Tuning a helical minibinder against a mycobacterial acyl carrier protein

The chemical problem at this site is that greasy and charged groups sit side by side. Exposed leucines and methionines share a small surface with glutamates and aspartates, so a binder has to cover the hydrocarbon without stranding a carboxylate away from water or a polar partner. The target is an acyl carrier protein from Mycobacteriaceae, and the binder is an 81-residue minibinder. All structures and binding effects here are model predictions, and experiments might show something different.

Target sequence: MKEAMTTSSPLSPHTTDTSALVRAMIANHTRLPLDQITPDRALDNLGLDSLGALELLLMCEAEFGIVALDDTEIEVHTVADAISFIEAKIR

Starting binder: PSEAEIEQIMDRLIERYAKHFEKIVGEIPDPEETIERTGKRFAENSEDWLKRQGVPNAKELAAEKAEKLVEAMTEIVKRLQ

Co-folded model of the target and the binder:
Amino acid sequence: MKEAMTTSSPLSPHTTDTSALVRAMIANHTRLPLDQITPDRALDNLGLDSLGALELLLMCEAEFGIVALDDTEIEVHTVADAISFIEAKIR
Amino acid sequence: PSEAEIEQIMDRLIERYAKHFEKIVGEIPDPEETIERTGKRFAENSEDWLKRQGVPNAKELAAEKAEKLVEAMTEIVKRLQ
Repeated sequence: MKEAMTTSSPLSPHTTDTSALVRAMIANHTRLPLDQITPDRALDNLGLDSLGALELLLMCEAEFGIVALDDTEIEVHTVADAISFIEAKIR
Repeated sequence: PSEAEIEQIMDRLIERYAKHFEKIVGEIPDPEETIERTGKRFAENSEDWLKRQGVPNAKELAAEKAEKLVEAMTEIVKRLQ
């Protein structure tokens, strides 16, 4: 049962929640349990090829209202890389 | 964001996705299978995102945009024949 959907504020004012939201988006995109989405996991081991990783990052841009991706080249390899990429853009 | 802004965001996602696909399509062993799989994943992920945005017709809009993505990717494969 997912009761936690309504216990948190929207994430826009709190950068410390970025890791949790990015991990949740990865879990949703990969259809994997959240506890498998650890920072050191490679995205391709989670089932995200370069197209899947691009989709994830573009959805993150939409979710956080950021201009993160100006070109088509994506060099994000791990969960930690994705989190750092998004965190760098929302600062 | 408004529904019009949400659609513009999705159209930009499709454009950027297709542009990246064009750059790597020569490395893809079965581009038609990849297009089909991508369309299904995009539809599912877009529906989830649209529901989080409060869009009432999320499933229908997601399917519409996934079809647009599949058409763009298919056109790229045709041009590279």

In the starting model, binder helix 1 lies along the target's Leu51, Leu54 and Leu58 and reaches the loop containing Leu69 and Glu73. Binder helix 2 faces the target's His29, Arg31, Glu55, Met59 and Glu63. Each step modifies the best design so far, which I call the template, and is judged against it. Substitutions always refer to the binder.

1. Relative to the template, F21Y is predicted to bind about the same. The binder's Phe21, on helix 1, packs against the target's Leu51, and tyrosine does likewise. The ring presumably supplies what this contact needs, while the added hydroxyl finds no partner on the target. Phe21 stays.

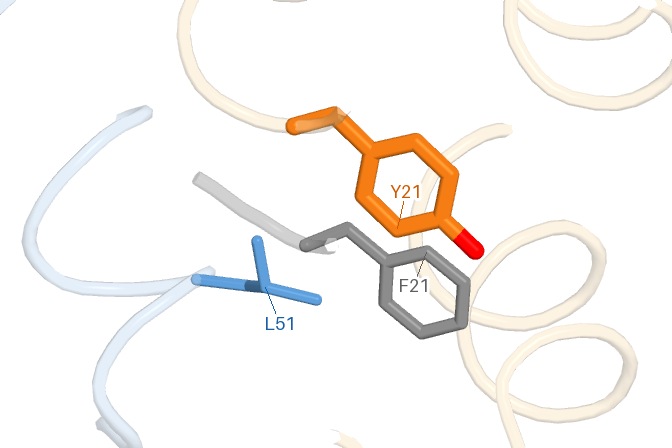
F21Y beside target Leu51, with the old side chain in gray, the new one in orange and target residues in blue. Each close-up shows one of several predicted models, with close polar atoms joined by dashes; only those that persist from model to model count as bonds in the text.

2. If R41Y is introduced, the computed verdict is weaker binding. The binder's Arg41, on helix 2, forms a salt bridge with the target's Glu55. The tyrosine variant has no reliable docked arrangement, so its contacts cannot be read. A rigid aromatic ring may be a poor fit where a flexible polar chain meets a carboxylate. The template keeps Arg41.

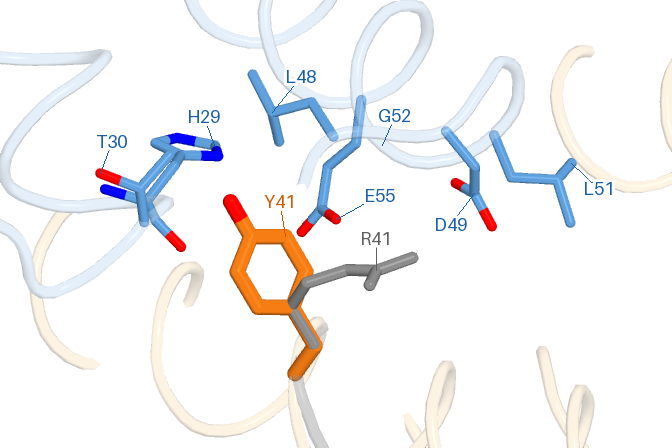
R41Y laid onto the earlier design's pose, with target residues including Asp49, Leu51 and Glu55.

3. Swapped into the template, R16K leaves predicted binding essentially unchanged. Arg16, on binder helix 1, rests against the target's Leu58 and Leu69, pairs with Glu61 and hydrogen bonds to the Leu69 backbone. Lysine keeps Leu58 and the salt bridge, and touches Ala68 in place of Leu69. A long aliphatic stem with a positive tip seems sufficient, but with nothing gained, arginine remains.

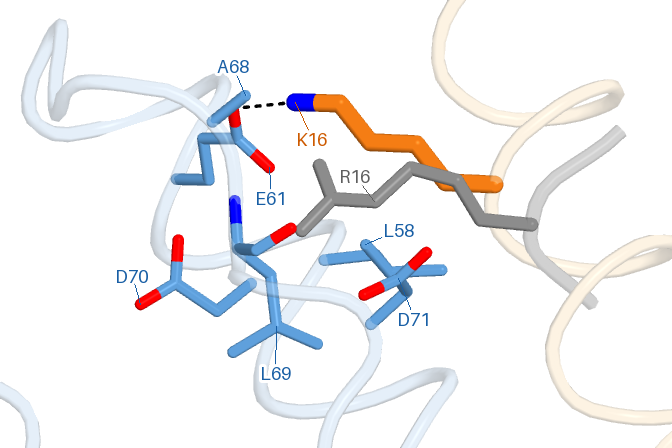
R16K with target Leu58, Glu61 and the stretch from Ala68 to Asp71.

4. With R41Q installed, the design is expected to be a roughly equivalent binder. Glutamine replaces the salt bridge to the target's Glu55 with a hydrogen bond and some packing against the same residue. This suggests that the tyrosine result in step 2 is not simply a matter of lost charge, since a neutral polar side chain will do. The template is unchanged.

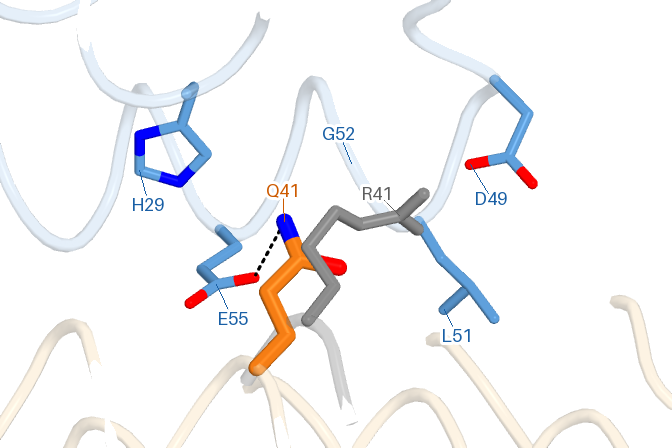
R41Q with target residues including His29, Asp49 and Glu55.

5. Compared with the template, R16Y/N45S is predicted to bind worse. The pair removes the binder's Arg16, with its links to the target's Glu61 and Leu69, and shortens Asn45 on helix 2, which hydrogen bonds to the target's His29 and Glu55. The modelled complex is too uncertain to show what replaces these contacts. Either substitution or both could be responsible, and neither is kept.

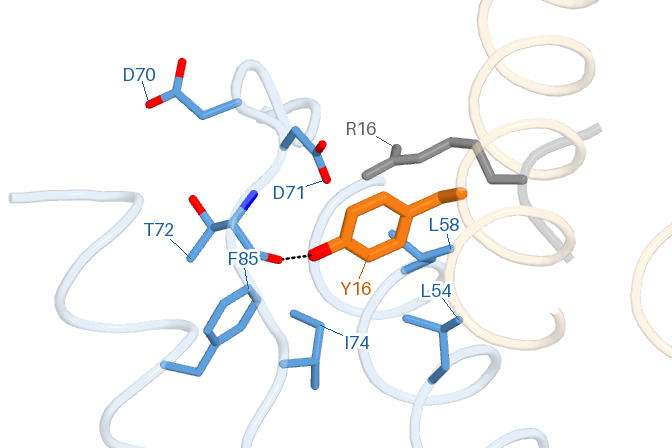
R16Y, from the R16Y/N45S pair, with target residues including Leu54, Leu58, Asp70 and Ile74.

6. Introducing I24T brings no real change in predicted binding. Ile24, on binder helix 1, packs against the target's Leu51, which the smaller threonine only grazes. Elsewhere, the binder's Lys19 picks up a salt bridge to the target's Asp71. Either the Ile24 contact is peripheral or the new bridge offsets its loss. Isoleucine stays.

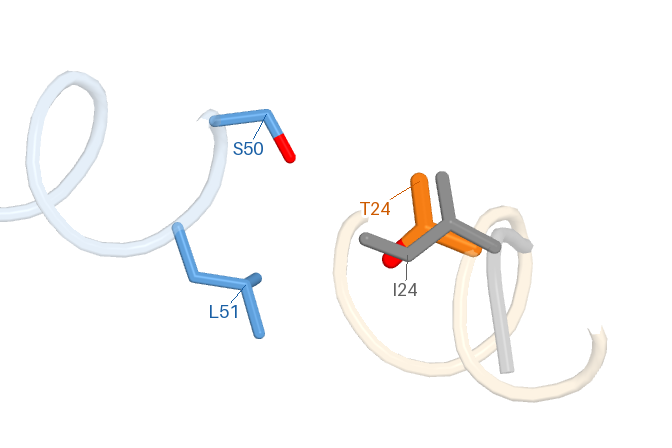
I24T with target Ser50 and Leu51.

7. Placed in the template, Y17L greatly boosts predicted binding. Tyr17, on binder helix 1, lies against the target's Leu51, Leu54 and Glu55. Leucine keeps Leu54 and Glu55 and, in this model, trades Leu51 for Leu58. My inference is that a compact, branched hydrocarbon nests among the target's leucines better than a long, flat phenol, and has no hydroxyl to accommodate in a greasy spot. The Leu17 design becomes the template.

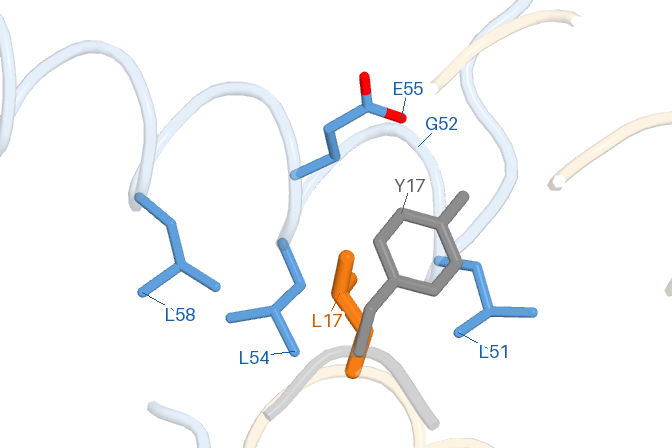
Y17L with target Leu51, Leu54, Glu55 and Leu58.

8. Carrying F42W, the design is expected to be an inferior binder. Phe42, on binder helix 2, packs against the target's Glu55, whereas tryptophan settles against Met59. Its neighbours suffer too: the binder's Leu13 leaves target Met59, Arg41 loses a salt bridge to target Asp49, and Asn45 loses its hydrogen bond to target Glu55. The larger indole may be crowding contacts that the smaller ring allows. Tryptophan is not kept.

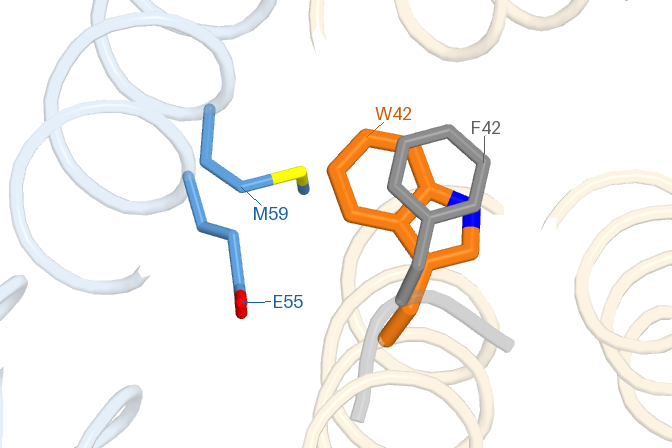
F42W with target Glu55 and Met59.

9. Against the template, I24D/N45F is predicted to bind far worse. In this template the binder's Ile24 only brushes the target's Ser50 and Leu51, and aspartate there hydrogen bonds to Ser50. At position 45, phenylalanine packs against the target's Asn28 and Met59 but gives up asparagine's hydrogen bonds to His29 and Glu55. The binder's Leu17 gains contact with target Leu51 and Arg41 with target His29, while salt bridges to the target's Glu73, Asp49 and Arg31 disappear. Lost polar anchoring is a plausible cause, though this pair cannot separate the two substitutions. Both are dropped.

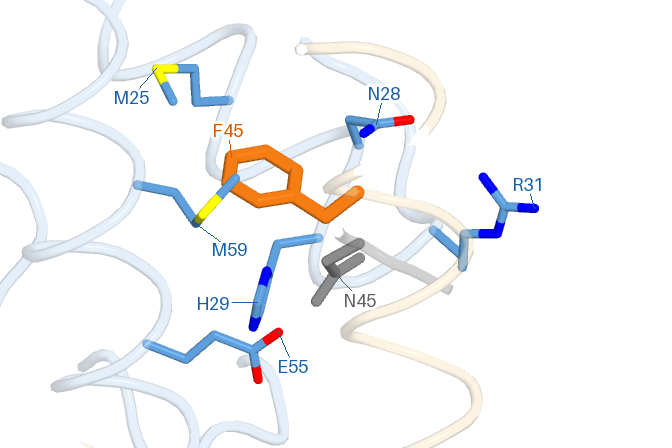
N45F, from the I24D/N45F pair, with target residues including Asn28, His29, Glu55 and Met59.

10. If R16K is introduced on the Leu17 template, the forecast for binding is about the same. Here arginine packs against the target's Leu58 and pairs with Glu61. Lysine keeps Leu58 but turns to hydrogen bond with the backbone of Leu69 and Asp70. Together with step 3, this suggests that the stem's packing is the constant and the charged tip can choose among partners. Arg16 stays.

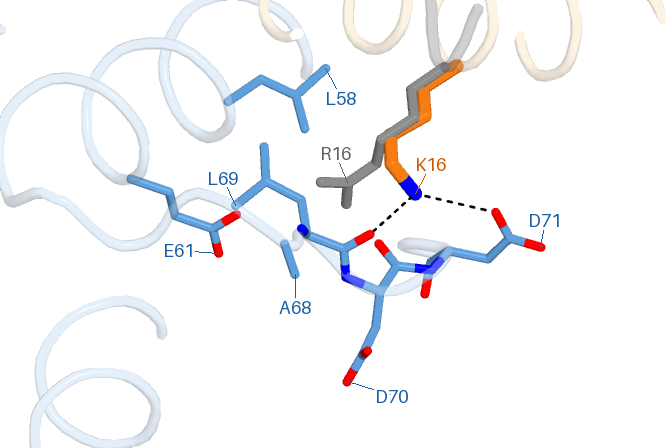
R16K with target Leu58, Glu61, Leu69 and Asp70 among the residues drawn.

11. Swapped into the template, N45Y severely impairs predicted binding. Tyrosine packs against the target's Met25 and Met59, abandoning the hydrogen bonds that the binder's Asn45 makes to His29 and Glu55. Some contacts appear elsewhere, including binder Thr38 on target Leu51, but the binder's His20 loses its hydrogen bond to target Ser50 and Trp49 comes off target Met59. With position 45 altered alone, it looks as though a short amide bridging polar partners is worth much more than a ring reaching for methionines. That also makes N45F a likely contributor in step 9. Asn45 is retained.

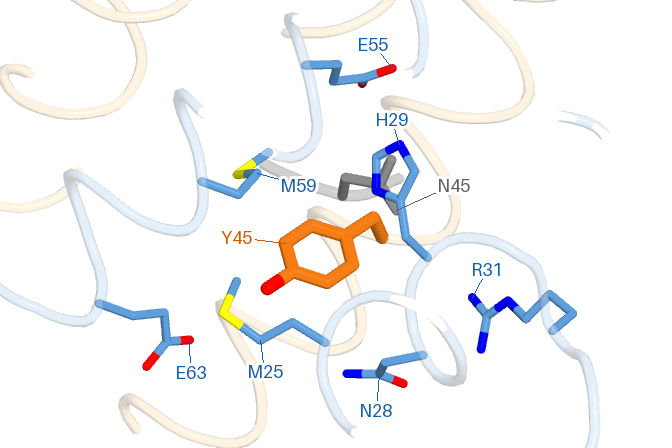
N45Y with target residues including Met25, His29, Glu55 and Met59.

12. With T38E/R41S installed, the design is computed to be a comparable binder. On helix 2, Thr38 hardly reaches the target's Leu51; glutamate packs against it but brings a negative charge close to the target's Glu55. Serine at 41 swaps arginine's salt bridges to target Asp49 and Glu55 for a hydrogen bond to Glu55. The binder's Glu44 gains a bridge to target Arg31, while Leu13, Phe21 and Lys23 lose their contacts with the target's Met59, Leu51 and Glu73, respectively. The contacts do not explain why this comes out even, although it fits step 4 in suggesting that position 41 needs no charge. Neither substitution is adopted.

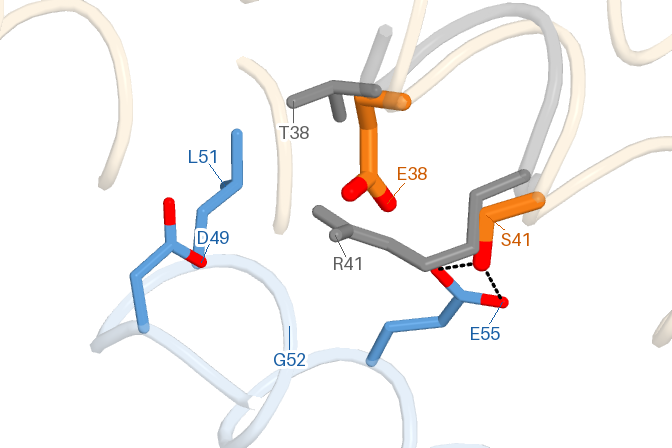
T38E/R41S with target Asp49, Leu51, Gly52 and Glu55.

13. Relative to the template, E44R is predicted to bind better. The binder's Glu44, on helix 2, pairs with the target's Arg31 in the starting model but scarcely touches it in the current template. Arginine packs against Arg31 despite the like charge and hydrogen bonds to the backbone of the target's Asn28. The bridges from binder Lys23 to target Glu73 and binder Asp48 to target Arg31 are lost. Arginine side chains can lie against one another, and that packing plus the backbone bond may outweigh the repulsion, perhaps helped by the target's overall acidity. Arg44 joins the template.

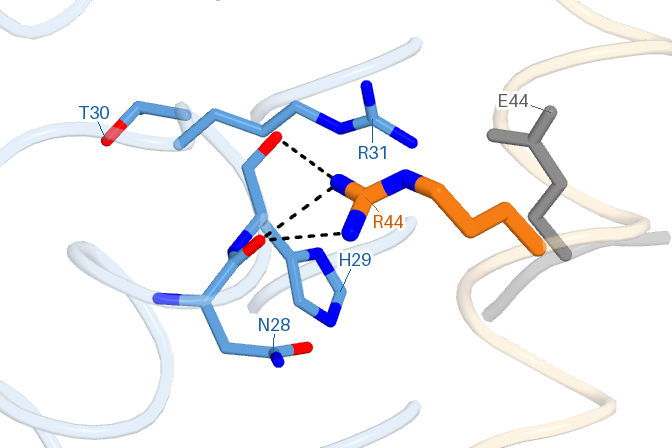
E44R with target Asn28, His29, Thr30 and Arg31.

14. If R12Y/F42Y is introduced, the predicted result is an improvement in binding. Arg12, on binder helix 1, has no stable contact with the target, whereas tyrosine packs against the target's Val67 and Leu69 and hydrogen bonds to the Asp70 backbone. At position 42, packing on target Glu55 gives way to a light touch on Glu55 and Met59. The binder's Leu17 also gains contact with target Leu51. The new grip on the loop is a tempting explanation, since tyrosine offers both a ring and a hydrogen-bonding group, but neither substitution is tested alone. Both enter the template.

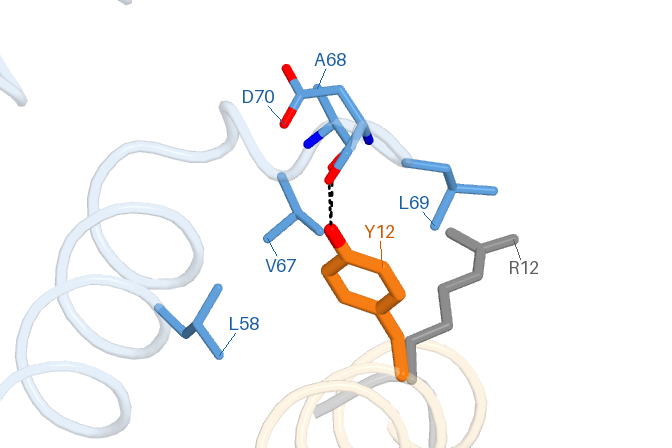
R12Y, from the R12Y/F42Y pair, with target residues including Val67, Leu69 and Asp70.

15. Added to the template, T38Q does not appreciably alter predicted binding. The binder's Thr38 skims the target's Leu51, while the longer glutamine hydrogen bonds to Glu55. That carboxylate already has partners in the binder's Arg41 and Asn45, so another may do little more than replace water. Thr38 stays.

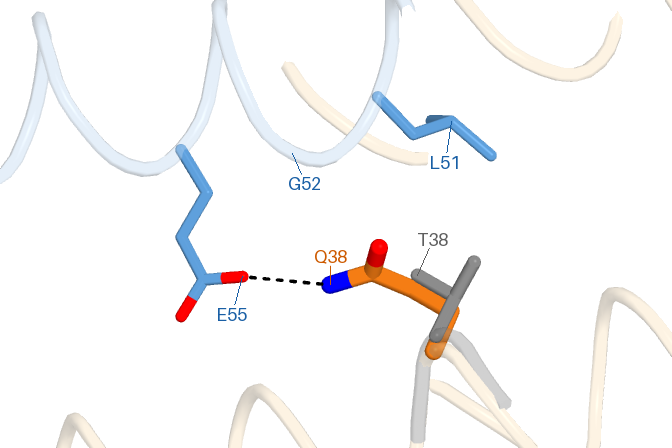
T38Q with target Leu51, Gly52 and Glu55.

16. With E27K in place, the design is expected to bind about as well as the template. Neither glutamate nor lysine at this helix 1 position makes a lasting contact with the target. Adding positive charge away from the interface seems to do little, even against an acidic partner. Glu27 is kept.

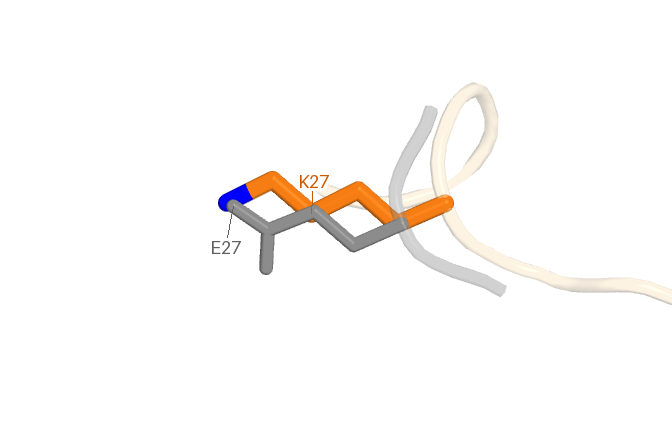
E27K, with no target residue close enough to be drawn.

The best design overall is the one from step 14, carrying R12Y/Y17L/F42Y/E44R. It is predicted to bind far better than the starting binder, and its modelled interface is a confident one.

Final binder: PSEAEIEQIMDYLIERLAKHFEKIVGEIPDPEETIERTGKRYARNSEDWLKRQGVPNAKELAAEKAEKLVEAMTEIVKRLQ

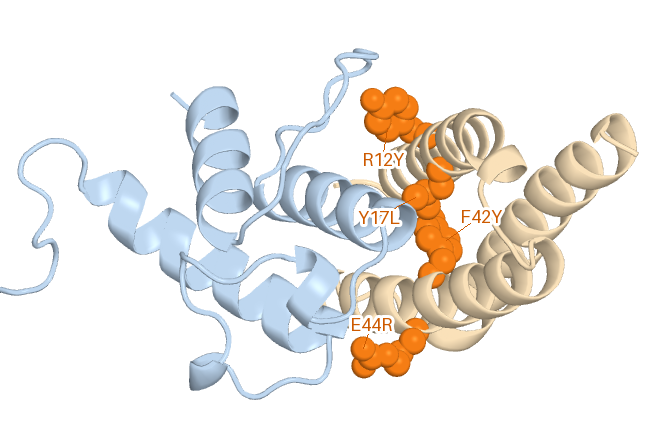
The whole final complex, with the target in pale blue, the binder in pale orange and side chains that differ from the start as orange spheres.

So what does this target want? The predictions favor compact hydrophobic packing on its Leu51, Leu54 and Leu58. Leucine at binder position 17 gives the largest computed gain, and Leu13, His20 and Phe21 surround it in the final model. Position 16 suits a long cationic side chain, arginine or lysine, lying across target Leu58. Tyr12 extends the interface onto the target's Val67 and Leu69, though its benefit is seen only together with Tyr42.

On binder helix 2, the predictions favor asparagine at 45, bridging the target's His29 and Glu55, and a polar residue at 41 that can reach Glu55, whether charged or not. Arginine is preferred over glutamate at 44, even beside the target's Arg31. The binder's Trp49 covers target Met59 and Ala62, and Arg52 pairs with target Glu63, but neither is varied here.

The models argue against aromatic rings at binder position 45, tyrosine at 17 or 41, and tryptophan at 42. They offer little reward for a hydroxyl at 21, an extra hydrogen bond from 38 or a charge reversal at 27.